# Point mutations in a minibinder against a Planctomycetia 3'-5' exonuclease

The target is a 3'-5' exonuclease from Planctomycetia, or possibly one domain of it.

Target sequence: MGMVNMDFVAIDFETANFQRNSACSIGMVRCVDGVLTEEFHTLIRPPKLWFRPDFIDIHGITPADVRGFETFDAYWEQIRDFIGGRTLVAHNAPFDRGVLSACLEHFHLPQISNPWKCSCRTAKKWFPECAGTVLPNYRLNTVADYFQISFQHHDALEDARTCALVMAQMCRDDV

Starting minibinder: MSAAERIVERAVRRAVRYGGRFELAPDDEPARPTRGNPAPIYRVYVQNYSREEVERVVELAERLIAELRRELRR

Modelled complex:
Amino acid sequence: MGMVNMDFVAIDFETANFQRNSACSIGMVRCVDGVLTEEFHTLIRPPKLWFRPDFIDIHGITPADVRGFETFDAYWEQIRDFIGGRTLVAHNAPFDRGVLSACLEHFHLPQISNPWKCSCRTAKKWFPECAGTVLPNYRLNTVADYFQISFQHHDALEDARTCALVMAQMCRDDV
Amino acid sequence: MSAAERIVERAVRRAVRYGGRFELAPDDEPARPTRGNPAPIYRVYVQNYSREEVERVVELAERLIAELRRELRR
């Protein structure tokens, strides 16, 4: 946990179905020296307008909501520009890294080399070692509740902001 | 130019460049991307800015948006 960088971009995707390239929403929040400074948010039209009903029940995004938006490739330049060279943070980072990678691959865009950190994995180590306690699970809402952070769950931007807040809190306590 | 003004200037320039919307947070009801207004949203957090900084960055954003729109007409 030691010298964790407090400069990062927290990222969260929502997906329409089980295809990794089916991103239908992205939220990103930039953190500089432990302070949240900026955010970016858009819906994305996935390659197929097939949405699983159970995913819609979770995040509320329908095929009708995304029809007026572009596919991922149209947003990539501005997403890359927002990320810059910063570390990417996600709660369950293997999922969001996989979604990003699959979207890039689908549109024949170059993969990125930015480092990733997982706030869920960080929390699993941080709680027993630094807080002296173990939580029943390390889902974002459970970790956020510990830090008394309220958020509207299943919104990519709210999830990214909450991820950034909990990550910054855990990094701060190591110094 | 202050760090606050640099952040706002960069965000405004990105929003205009990519056809997105620019906002300062917090506001009473954050805008959400919708099919009726499908532009991406760029938002700068100003809750930690002084009152004077907020006034300056509001004026900067308004002036810069007007300037950038003028340049697009050329």

Every structure and binding outcome described here is a computational prediction, and none is a measurement.

## 1. R17->S

Binder R17, in the first helix, forms a salt bridge with target E77. According to the prediction, R17->S makes the binder no better or worse at holding the target. Serine finds no lasting contact, which suggests that the bridge contributes little, as is common for ion pairs exposed to water. The starting design remains the current lead.

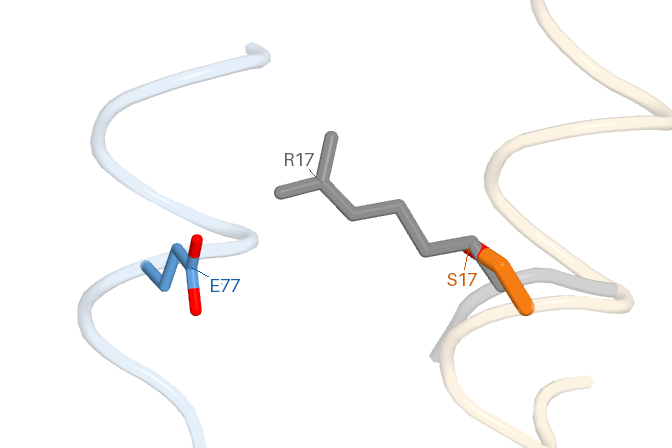
R17->S beside target E77, with the old side chain in gray, the new one in orange and the target residue in blue. Here and below, any dashes link polar atoms that lie close in one sampled model; the text counts only contacts that most of the models share.

## 2. I7->T

Binder I7, also in the first helix, only grazes target E38. Predicted binding strength for the I7->T mutant is about level with the current lead. Threonine rests against target E38 and, being β-branched like isoleucine, probably fills a similar space. The mutation is not kept.

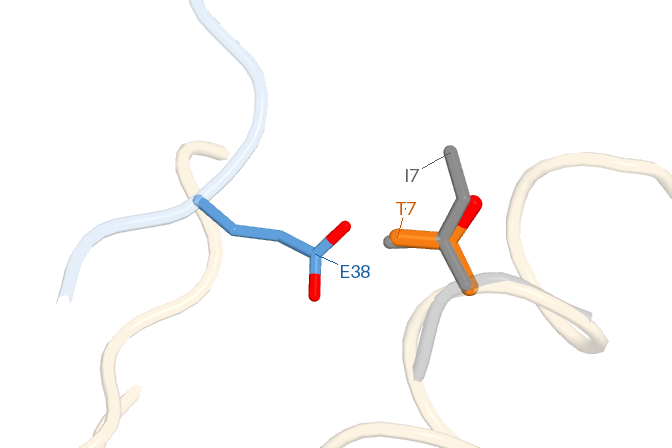
I7->T beside target E38.

## 3. A11->Q

Binder A11, one helical turn further on, just reaches target E38. A11->Q is predicted to improve affinity for the target. Glutamine lies along target E38 and hydrogen-bonds to the backbone of target E39. Nearby, binder R14 trades the like charge of target R30 for that of R86, while gaining a salt bridge to E38 and contact with F82. The longer, neutral side chain probably helps both through its own bond and by repositioning this neighbor. This mutant becomes the current lead.

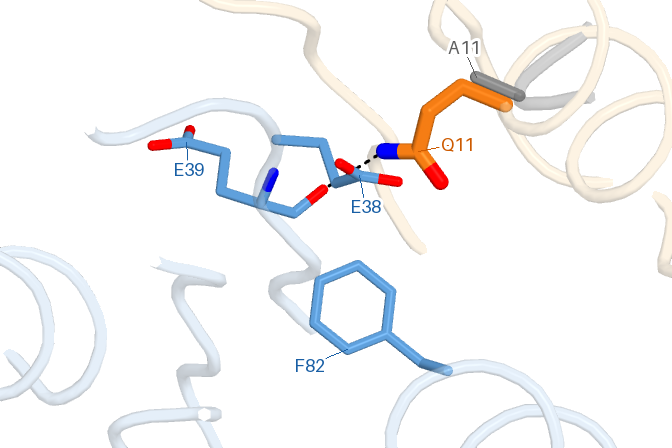
A11->Q with target E38, E39 and F82.

## 4. I7->A

In the current lead, binder I7 sits against target T37 and E38. With I7->A, the binder is expected to bind the target less readily. Alanine loses target T37 and only brushes E38. Since threonine is tolerated, albeit before A11->Q, the position seems to need some bulk more than it needs isoleucine itself. I7 is retained.

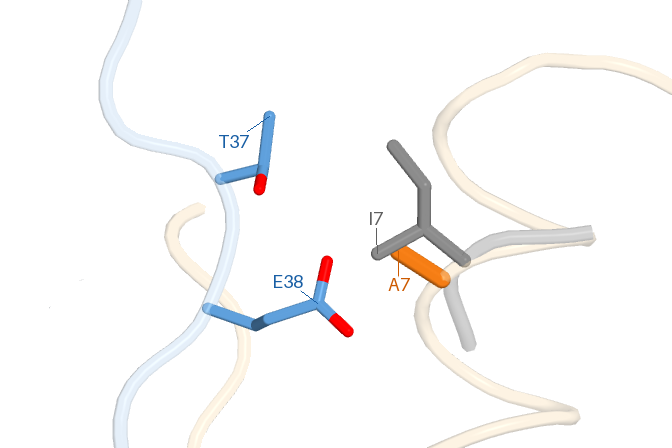
I7->A with target T37 and E38.

## 5. Q11->R

Binder Q11 contacts target E38 and bonds to the backbone of E39. According to the prediction, Q11->R makes the binder much worse at holding the target. Arginine forms salt bridges with target E38 and D81 and touches F82, but it gives up the backbone bond and approaches the positive charge of target R30. Binder R10 and R14 both lose their bridges to target E38. A further cation probably crowds this patch and competes for an acid that is already engaged. Q11 stays.

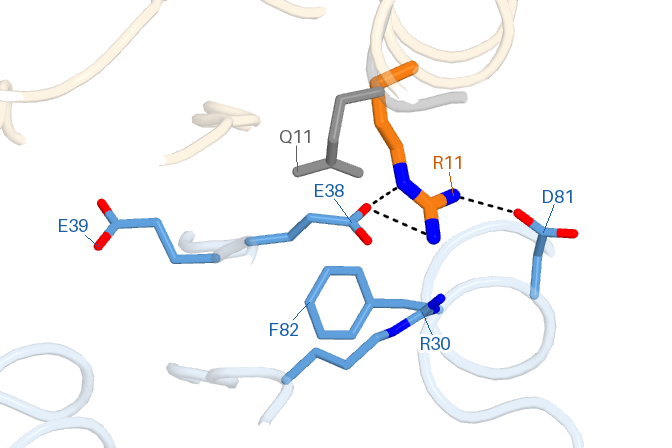
Q11->R with target R30, E38, E39, D81 and F82.

## 6. P38->Y

Binder P38, in the loop preceding the second strand, rests on target G68 and F69. Computed binding strength for P38->Y is roughly that of the current lead. Tyrosine covers the same target residues, so one ring can apparently stand in for the other. Binder R43 also comes near the like charge of target R161. The current lead is unchanged.

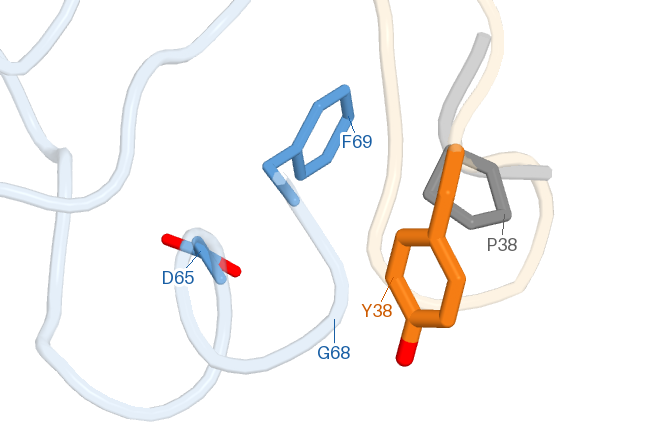
P38->Y with target D65, G68 and F69.

## 7. D27->A

Binder D27 is a loop residue with no persistent target contact. D27->A improves the modelled affinity. Alanine does not engage the target either. Binder R32 loses its salt bridge to target D155, and binder R35 leaves target A64 and lies near the like charge of R67. These contacts do not explain the gain, although a change in loop conformation or the removal of a negative charge facing an acid-rich site might. The mutant, carrying A11->Q + D27->A, becomes the current lead.

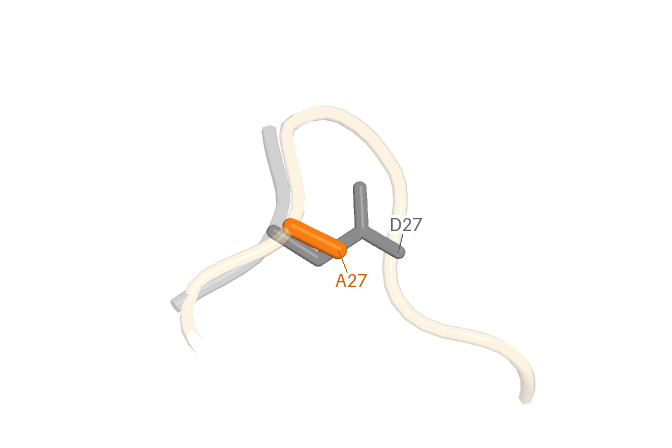
D27->A, with no target residue close enough to be drawn.

## 8. R35->A

Binder R35, in the loop, lies close to the positively charged target R67. With R35->A, the binder is predicted to bind less readily. Alanine touches target D65 and removes the apparent repulsion, so the contacts offer no clear cause. A like-charge pair in a model is evidently not sufficient reason to remove a side chain. R35 is retained.

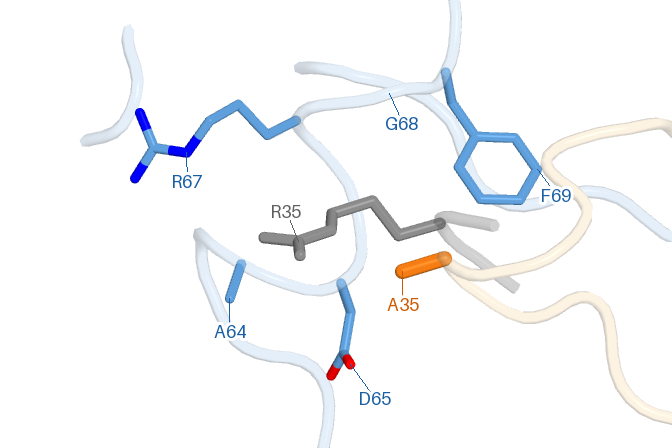
R35->A with target A64, D65, R67, G68 and F69.

## 9. P30->S

Binder P30, another loop residue, makes no sustained contact with the target. According to the prediction, P30->S loosens the binder's hold. Serine skims target D155 and E158, and the backbone of binder A27 gains a hydrogen bond to target R161. Proline restricts the backbone, so a more flexible loop may cost more than these contacts return. The mutation is discarded.

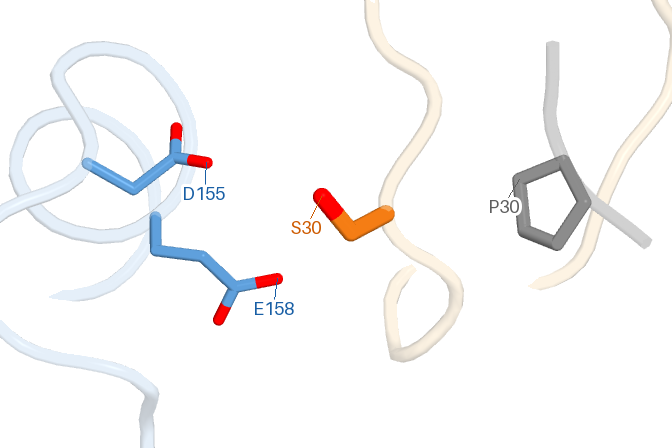
P30->S with target D155 and E158, the old binder superimposed on the new pose.

## 10. Y42->F

Binder Y42, in the second strand, lies against target F40 and hydrogen-bonds to Q78. Predicted binding strength for Y42->F is lower than for the current lead. Phenylalanine touches both target residues but cannot make the bond, and among other shifts binder Y18 loses contact with target D81. The hydroxyl is the only chemical difference, making its bond to target Q78 the likely advantage of tyrosine. Y42 stays.

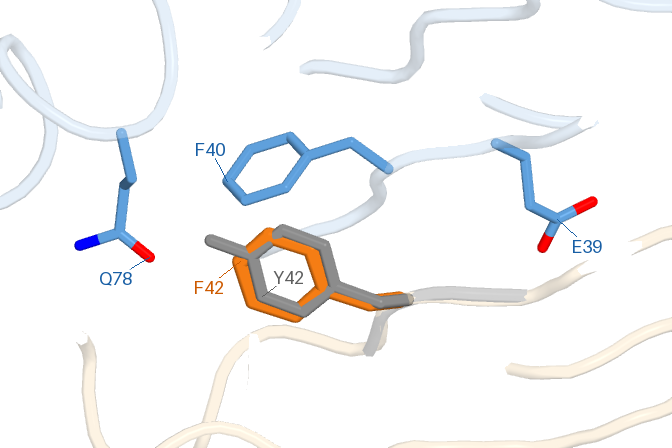
Y42->F with target E39, F40 and Q78.

## 11. I41->Q

Binder I41, in the second strand, pairs with target H41 through a backbone hydrogen bond. I41->Q greatly weakens the predicted affinity. The backbone bond survives, but binder P33 loses contact with target T42 and F69. New polar contacts, including a salt bridge from binder R35 to target D65, do not compensate. Isoleucine favors strand geometry and may also support the adjoining loop, roles that a flexible, polar glutamine would fill poorly. I41 is retained.

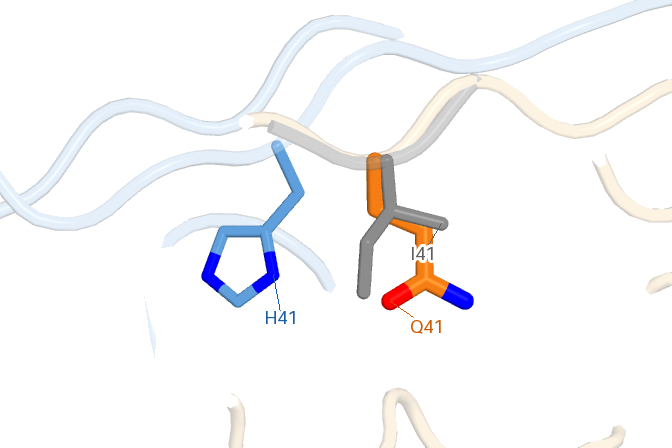
I41->Q beside target H41.

## 12. P38->S

The ring of binder P38 meets the target loop at G68 and F69. With P38->S, the binder is expected to bind far less readily. Serine still touches both residues and adds a hydrogen bond to the backbone of target G68, but binder P33 parts from target T42 and binder Y18 from target D81. Because tyrosine is tolerated here, the loss of a broad ring surface is a more plausible cause than the loss of proline's rigidity alone. P38 stays.

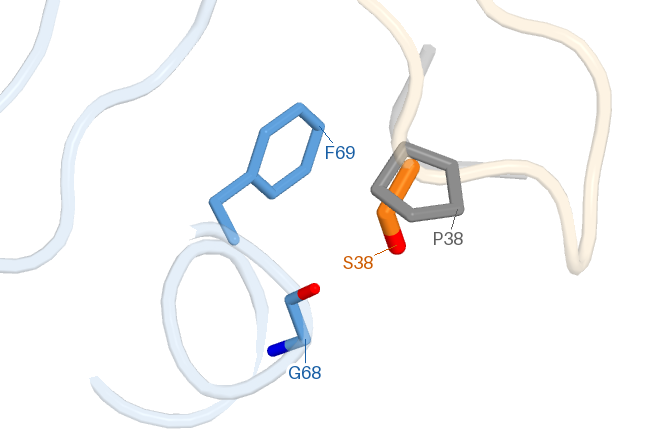
P38->S with target G68 and F69.

## 13. P40->A

Binder P40, just before the second strand, nestles among target F40, T42 and Y75. According to the prediction, P40->A makes the binder worse at holding the target. Alanine keeps target F40 and T42 but no longer reaches Y75, and binder P38 loses target G68. The proline ring probably both fills this partly aromatic site and positions the loop. The mutation is not kept.

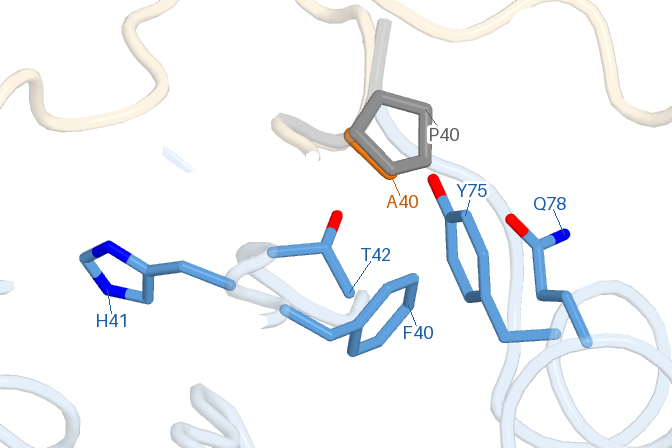
P40->A with target F40, H41, T42, Y75 and Q78.

## 14. R43->L

Binder R43, in the second strand, lies against target E39 and binds it through both a backbone hydrogen bond and a salt bridge. Modelled binding strength for R43->L falls below that of the current lead. Leucine preserves the backbone bond and the close contact, but not the bridge. That charge pair is the likely loss, and new bridges from binder R32 to target D155 and E158 do not offset it. R43 is retained.

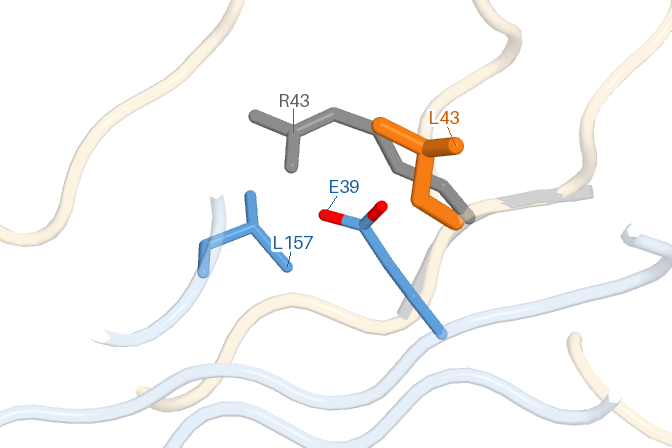
R43->L with target E39 and L157.

## 15. P40->S

In the current lead, binder P40 contacts target F40, T42 and Y75 from the end of the loop. P40->S is predicted to weaken affinity sharply. Serine keeps target F40 and hydrogen-bonds to Q78, but loses both T42 and Y75. The decline from proline through alanine to serine suggests that this site rewards nonpolar contact, which a new hydrogen bond does not replace. P40 stays.

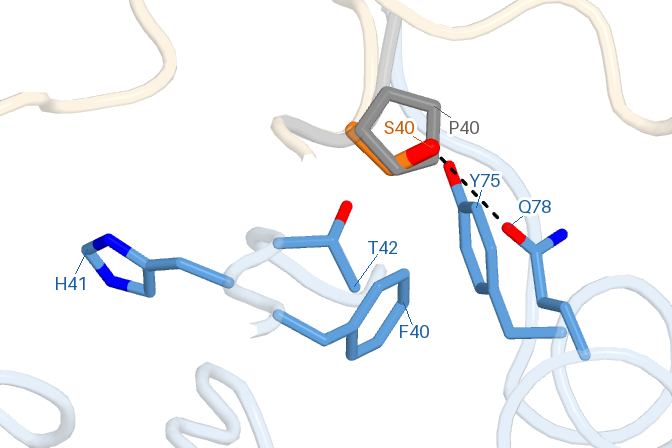
P40->S with target F40, H41, T42, Y75 and Q78.

## 16. Y45->W

Binder Y45, in the second strand, contacts target V29 and L36 through E39, pairs with the T37 backbone, and hydrogen-bonds to E39 and R161. With Y45->W, the binder is expected to bind about as before. Tryptophan retains target L36 and the bonds to T37 and E39, loses V29 and E38, and leans on R161 instead of bonding to it. Either large aromatic residue appears adequate. The mutation is not carried forward.

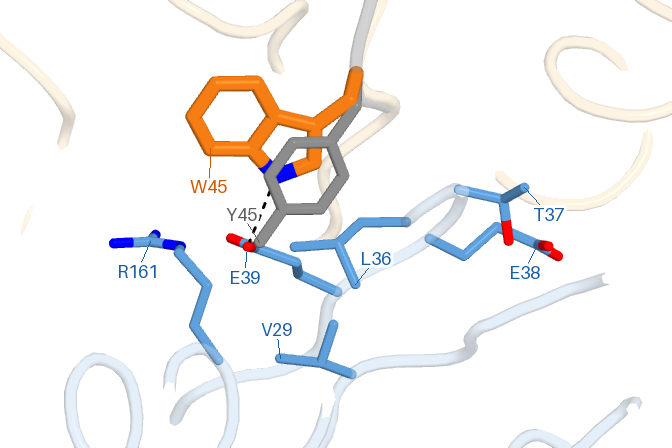
Y45->W with target V29, L36, T37, E38, E39 and R161.

## Final design and preferences of the target

The best design carries A11->Q + D27->A. It is predicted to bind far better than the starting design, and its interface is modelled with confidence.

Final sequence: MSAAERIVERQVRRAVRYGGRFELAPADEPARPTRGNPAPIYRVYVQNYSREEVERVVELAERLIAELRRELRR

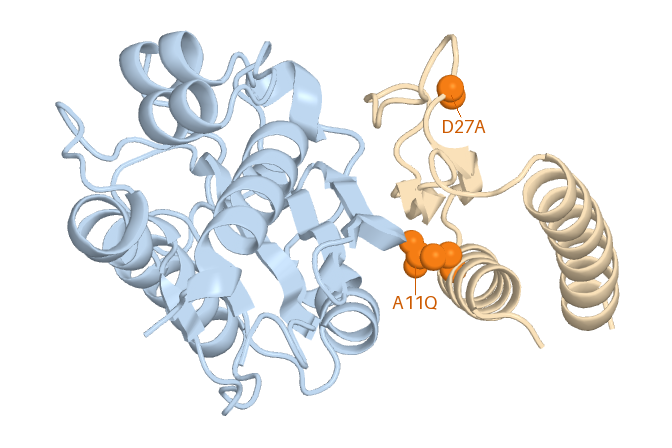
The whole final complex, with the target in pale blue, the binder in pale orange and the side chains changed by A11->Q + D27->A as orange spheres.

The predictions favor a binder strand that pairs with the target backbone at T37, E39 and H41. Along this binder strand they prefer hydrophobic, β-branched I41, a tyrosine at 42 whose hydroxyl reaches target Q78, and a positive charge at 43 opposite target E39. Position 45 accepts tyrosine or tryptophan. In the preceding binder loop, they favor P40 against target F40, T42 and Y75, and a proline or tyrosine ring at 38. Binder P30, R35 and A27 are also preferred to the alternatives tried, for reasons that direct contacts do not reveal.

On the binder helix, the predictions favor a side chain larger than alanine at 7 and a neutral glutamine at 11, which reaches the backbone of target E39 while leaving target E38 available to binder R10 and R14. The salt bridge from binder R17 appears dispensable. The changes most strongly disfavored are arginine at 11, glutamine at 41 and serine at 38 or 40. Each brings new polar contacts yet is predicted to bind much more weakly, so an added hydrogen bond or salt bridge should be weighed against the packing and charge pairing it displaces.